Q: The target is beta-phosphoglucomutase, with this sequence: MLKGVLFDMDGVIVDTEPLHQKAYHLMFNDVEIEVSPELYQSFTGQSTLNICKRLCDRFSLTERPETLVQLKRKHFKYIFENDPSLQLIDGVLDIIKEYHEKELKLVLASSASMMTINNIFDRFNLNQYFIAKFSGADLKQSKPHPEIFEKAAFATGYERSECMVIEDSTNGIKAANAAKIFCVGYDSVHSKNQDYSIANMVISDFGEIRHAKIQEIFKEIN

The starting minibinder is: GKKKDDDDDSDEFNRDYMVDWIKMMLREIADDDSPAARELKARLRDLLAALDAEDRAGEPEPSPELIDINNELISMAVRLSRAR

Predicted complex (target, then binder):
């Protein structure tokens, strides 16, 4: 039966995309460029460094891409610390509390740094529900490589067949599939242009995976 | 790969990212002898030494003072590149 749940953070627990967008636009102002909404949308799915390389090339900037990355990170840190609009994604706290009450082992597996993870967990008082937290920034391989979910599953003390990943992104779902762990794809307004085709289950509302419902599904696959 | 992928999408400000940026900047402006570049190089070296000292002392994160200095030096680097 289901024993462990491996949570992604961005797009599952919190939506940080509006904060990233603010940070990018402050950086655009620092280097005096105007990025059209169409150009900005073309950055979807690209790394910060690759986006900054494209900006330097397109706008013939004299700054190094790495300096633009540092500017964006500076602004993101300030916004993250001071913008009260960051909130938990609707319904996720209820599912976290229920799973913990039902004695499932909850592990966080996020691409974010441990500093960001700890700040969010402290802000929303989530540490009491999770037995471990893993940062992809501390690992050699990032999603879609399975390393983070392999480590997260191991930390539960249960078999991978007794664990479930909750992910919102193409690369995260690929990572869960490569780890051979049941993957719930969370398809919400927070996660545009993702490919859920290889997820074992796709949801748009956390009520779809309440403990009784998800345990019934796990009984049928085992 | 032996090393972390260069397109890591971490949006955090931590000691390793500060050190990597400082070292890159020192290489980038190594041959620039302008007064502004000499000042920036001197301050980048001082910051690098201070970050290393905190790391050896076991501090888990860069102090707010060193983060503030790094942010000032980012601004100096932008001004230097725009003056060219």

A: All structures and outcomes here are computed predictions, and no binding has been measured.

Q: The first trial is R82->H, in the binder's fourth helix. What happens?

A: The mutation is predicted to be harmless, with no real gain. Binder R82 forms salt bridges with target E32 and E63, lies against target V31 and hydrogen-bonds to its backbone. Histidine gives up the salt bridges and that bond, and binder S81 loses its hydrogen bond to target E63. However, H82 rests against V31 and E32 and bonds to E63 itself, which may compensate. The starting design remains the baseline.

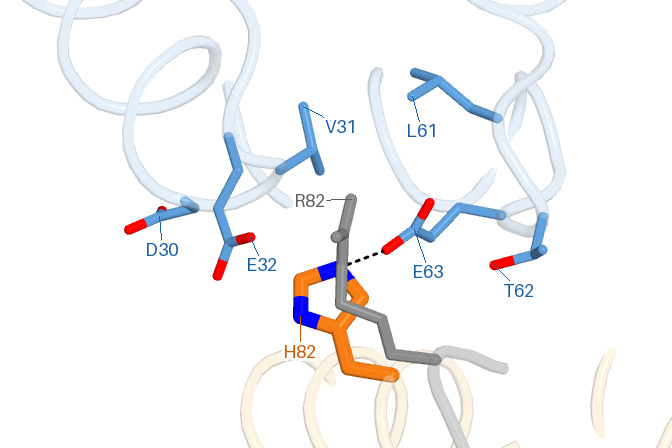
R82->H near target V31, E32 and E63, with the old side chain in gray, the new one in orange and target residues in blue. Only one of the repeated predictions is pictured each time, with dashes for its possible hydrogen bonds; the text counts only contacts that most of the models share.

Q: What about R82->E, together with D6->Y in the first helix?

A: This design is a poorer predicted binder, so the baseline stays. Binder position 6 has no steady target contact with either side chain. E82 puts a negative charge beside target E32 and E63, where arginine has salt bridges, and binder S81 again loses its bond to E63. Repulsion would explain why this acidic patch tolerates histidine more readily, though the pairing leaves the cause open.

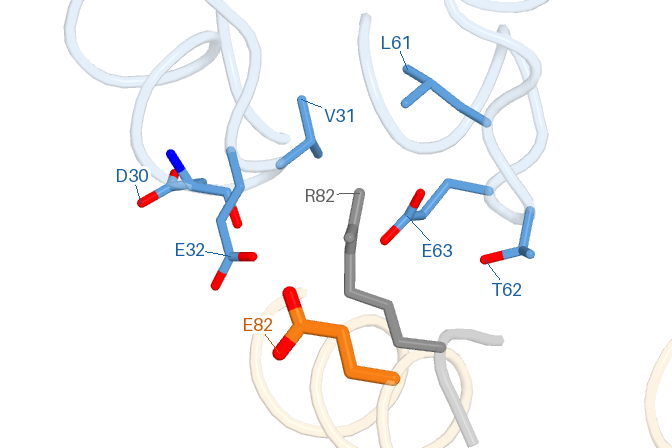
R82->E beside target V31, E32 and E63.

Q: How do E12->D, in the loop after the first helix, and I74->G, in the fourth helix, fare?

A: Predicted affinity decreases sharply, and both are dropped. In the baseline, binder E12 hydrogen-bonds to target S113 and T116 and touches M115, while binder I74 nestles against target Q70 and L71. The variant cannot be placed reliably on the target, so its contacts are unknown. Aspartate may be too short for those bonds, and glycine removes a hydrophobic side chain and can weaken a helix. Either could be responsible.

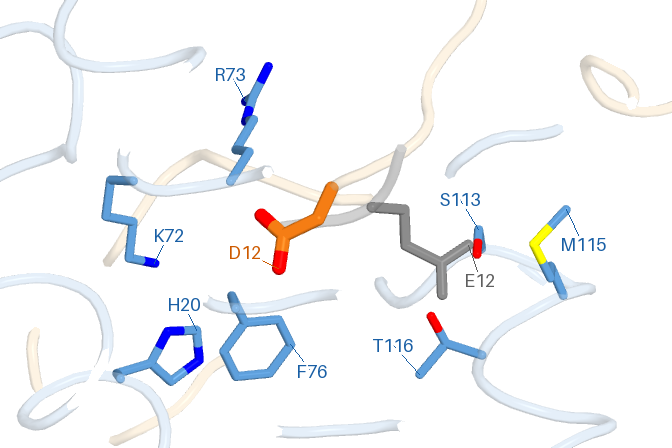
E12->D with target residues including S113, M115 and T116.

Q: And S10->K in that same loop, with N71->Q in the fourth helix?

A: The pair is expected to hurt and is not kept. The backbone of binder S10 hydrogen-bonds to target R73, whereas K10 lies against target A137. The binder shifts, and its D11 loses contact with target F76. Binder position 71 meets target K74 with either amide. The contact changes point toward the loop, but neither mutation is tested alone.

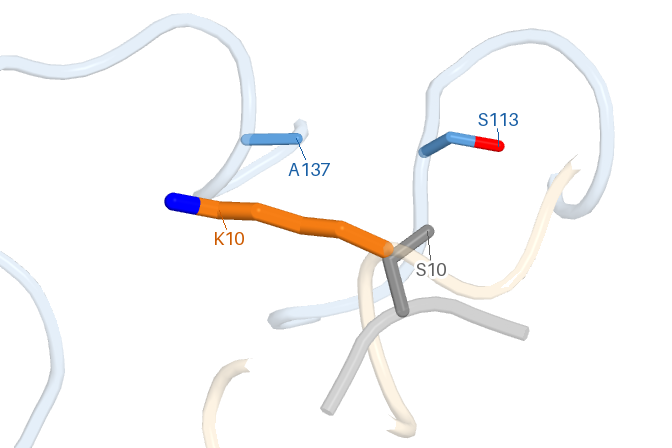
S10->K with target S113 and A137.

Q: Next come D8->L in the first helix and E59->M in a later loop. What do they do?

A: The modelled interface improves, and this becomes the baseline. Binder D8 only grazes target R73 and S111, L8 has no steady contact, and binder position 59 has none before or after. Both mutations remove negative charge from an acidic binder, but the contacts do not explain the gain.

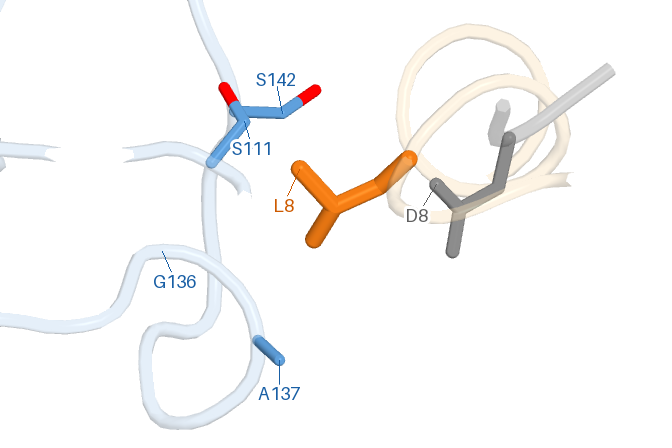
D8->L with target S111, G136, A137 and S142.

Q: What follows from D11->E in the first helix's trailing loop, plus S81->P in the fourth helix?

A: Together they are predicted to be very harmful, and the baseline stands. Like D11, binder E11 touches target H20 and forms a salt bridge with K72. It trades a hydrogen bond to H20 for one to target T48 and also reaches F76. Proline loses the hydrogen bond from binder S81 to target T62 and the contact with E63. The binder moves, and its R82 lets go of target V31 and E32, although its E28 gains a salt bridge with target R64. Proline may distort the helix end, but its share is not isolated.

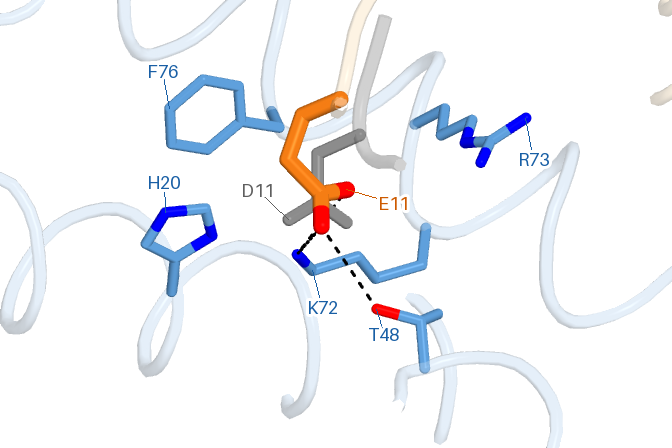
D11->E among target H20, T48, K72 and F76.

Q: How about S10->E, with M24->V in the second helix?

A: Predicted affinity is about unchanged, so neither is carried forward. Binder E10 keeps the backbone bond to target R73 and adds a hydrogen bond to the backbone of target T48. Binder M24 lies across target R64 and E66, while the shorter valine reaches only E66, and the pose shifts. A gain and a loss may cancel, or both may matter little.

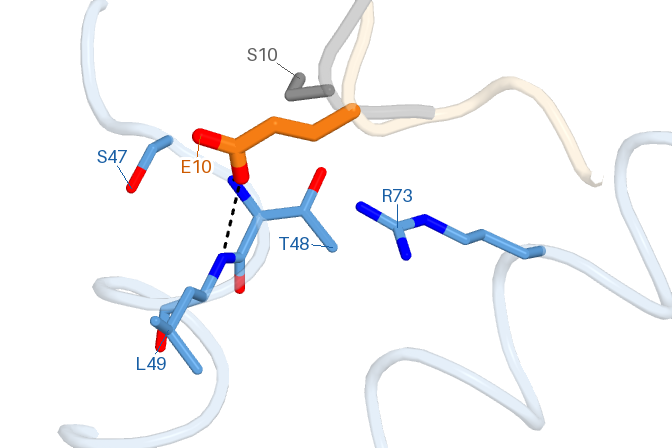
S10->E near target S47, T48 and R73.

Q: Does G1->S, at the binder's N-terminus, change anything?

A: It is expected neither to help nor to hurt, and the baseline keeps glycine. Neither residue makes lasting contact with the target, which fits the outcome.

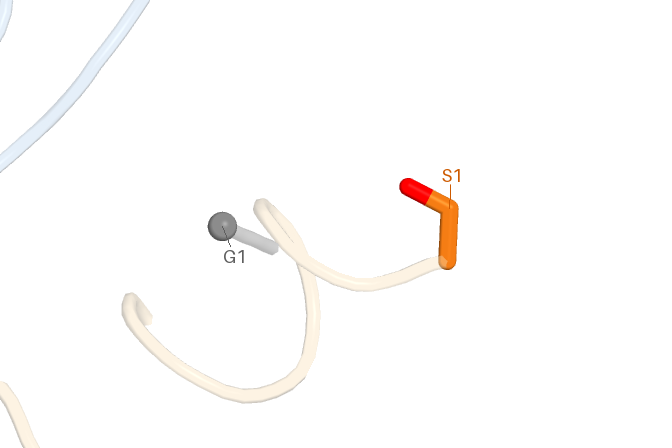
G1->S, with the old binder laid onto the new pose and no target residue close enough to draw.

Q: What does E61->K do, in the loop before the fourth helix?

A: It makes a poorer predicted binder and is discarded. Both side chains merely brush target M115, yet the binder settles differently. Reversing the charge could alter longer-range electrostatics or the loop's shape, but the direct contacts offer no explanation.

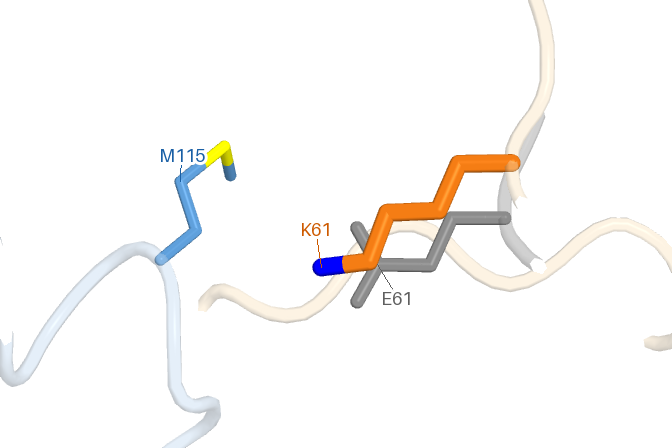
E61->K beside target M115.

Q: And Y17->N, in the second helix?

A: Predicted affinity increases, and N17 joins the baseline. Both tyrosine and asparagine sit against target R73, and the pose shifts. A smaller polar side chain may let the binder fit more comfortably around that arginine, though it gains no new partner to confirm this.

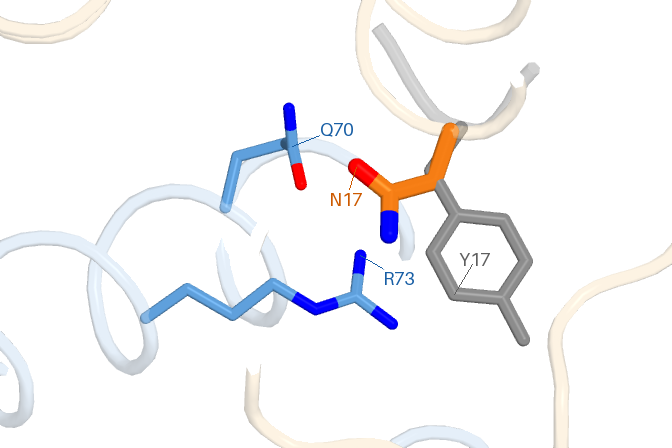
Y17->N next to target Q70 and R73.

Q: What comes of D6->A in the first helix with N71->M in the fourth?

A: The pair is predicted to be helpful, and both enter the baseline. Binder A6 lightly touches target S142, where D6 has no steady contact. Binder N71 meets target K74, and M71 extends that contact to K77, plausibly because methionine suits the hydrocarbon stems of lysines. Elsewhere, binder K3 gains hydrogen bonds to the backbone of target A137 and L139, and the backbone of binder L8 bonds to target R73, while binder D11 loses a bond to target T48. The credit cannot be divided between the mutations.

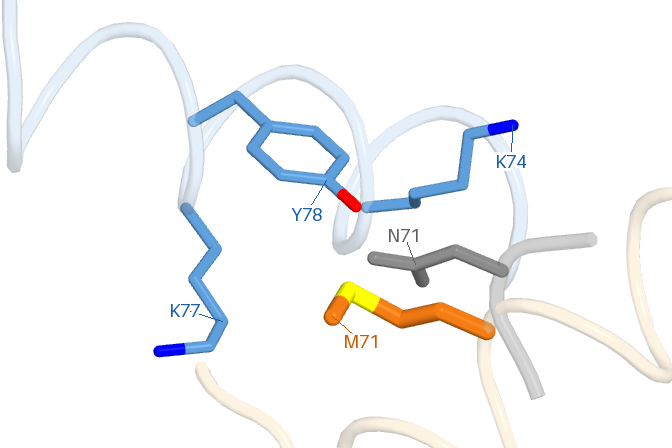
N71->M with target K74, K77 and Y78.

Q: How does V78->I, in the fourth helix, turn out?

A: The modelled interface deteriorates, so valine stays. Binder V78 skims target E63, T67 and L71, and isoleucine presses against them more fully. Binder N70 gains a hydrogen bond to target Q70, and binder E61 is no longer close to the like-charged target D138. Those changes look favorable, but binder K3 loses its bonds to target A137 and L139. Extra bulk here may disturb the fit elsewhere.

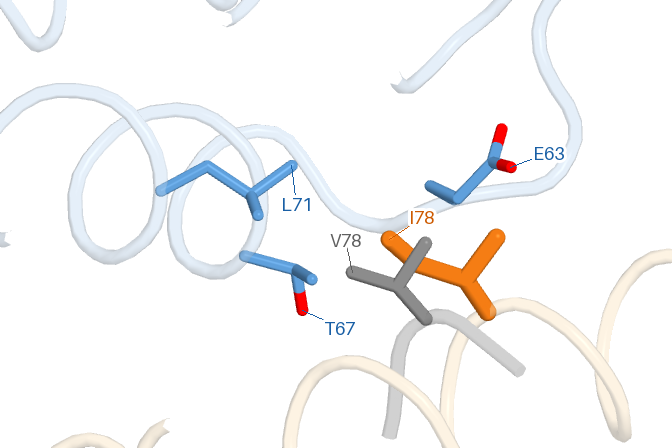
V78->I facing target E63, T67 and L71.

Q: What about W21->F, in the second helix?

A: This is a far poorer predicted binder, and the baseline keeps tryptophan. Binder W21 covers target E66, T67 and Q70 and hydrogen-bonds to T67. Phenylalanine, smaller and lacking the ring NH, loses that bond and the E66 contact. Binder K3 also loses its bonds to the target backbone. New hydrogen bonds from binder D9 and D11 to target S47 and T48, respectively, do not make up the difference. Tryptophan's breadth and its donor probably both matter.

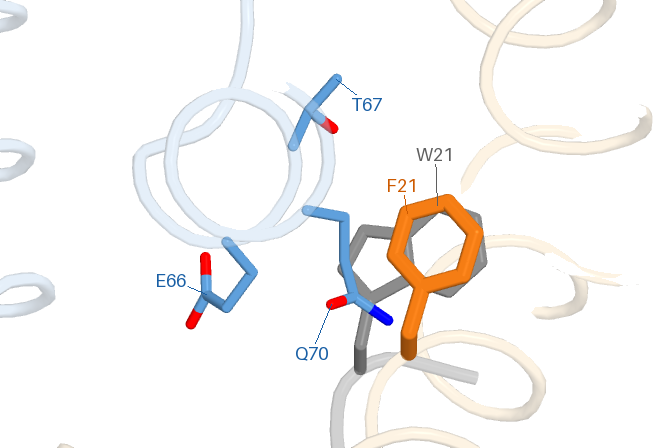
W21->F against target E66, T67 and Q70.

Q: What happens with N17->Y, which puts tyrosine back in the current baseline?

A: Predicted affinity decreases, and N17 is retained. Tyrosine still leans on target R73, but the binder repositions. Its D11 gains a hydrogen bond to target H20, while its K3 loses the bond to target A137, its L8 the bond to target R73, and its M24 the contact with target E66. Asparagine is thus favored in both backgrounds, perhaps through how it seats the whole binder.

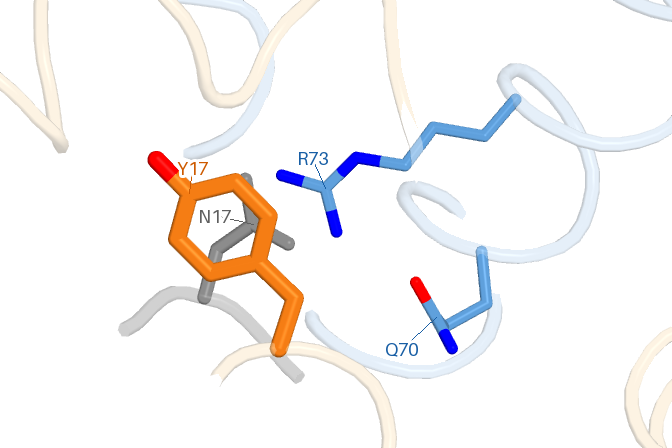
N17->Y next to target Q70 and R73.

Q: And N70->Y, in the fourth helix?

A: That mutation is predicted to be harmful and is left out. Binder N70 has only a glancing contact with target Q70, whereas tyrosine lies against it and hydrogen-bonds to it. Binder E28 also gains a salt bridge with target R64. However, binder N17 parts from target R73, and binder K3 loses its bonds to target A137 and L139. As at position 78, a larger side chain seems to gain local contact at the expense of the wider fit.

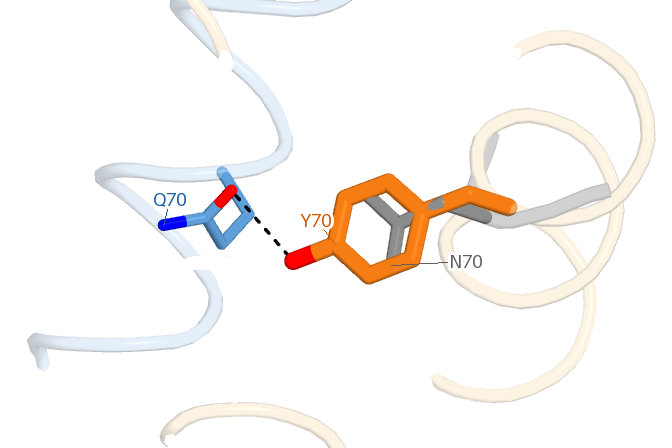
Binder N70->Y beside target Q70.

Q: Which design is best overall?

A: The one carrying D6->A, D8->L, Y17->N, E59->M and N71->M is a far better predicted binder than the start, with a confidently modelled interface. Its sequence is: GKKKDADLDSDEFNRDNMVDWIKMMLREIADDDSPAARELKARLRDLLAALDAEDRAGMPEPSPELIDINMELISMAVRLSRAR

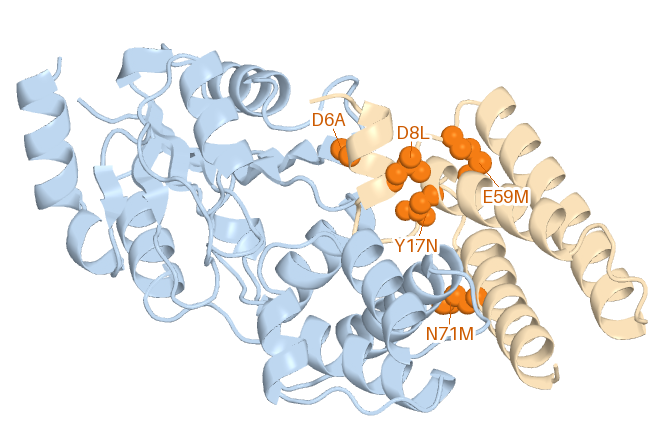
The whole final complex, with the target in pale blue, the binder in pale orange and side chains that differ from the start as orange spheres.

Q: So what does this target want from a binder?

A: The predictions favor aromatic and hydrophobic side chains along the target helix spanning E66 to K77. Binder W21 has the clearest support, as a broad ring that also hydrogen-bonds to target T67. Binder F13, M24, I67, M71 and I74 line the same helix, though their individual contributions are not isolated. At binder position 17, beside target R73, small polar asparagine is preferred to tyrosine.

Polar contacts surround that core. Binder D11 pairs with target K72, binder E12 bonds to target S113 and T116, and binder S81 bonds to target T62. Arginine or histidine at binder position 82 suits the acidic target E32 and E63. Binder K3 reaches the backbone of target A137 and L139, and losing those bonds repeatedly accompanies lower predicted affinity, without proving cause.

The predictions disfavor phenylalanine at binder position 21, lysine at 61, tyrosine at 70 and isoleucine at 78. Less certainly, since they appear only in pairs, they argue against an acid at 82 and against glycine at 74 or proline at 81 in the fourth helix. A closer local contact appears worthwhile only if the rest of the binder stays well seated.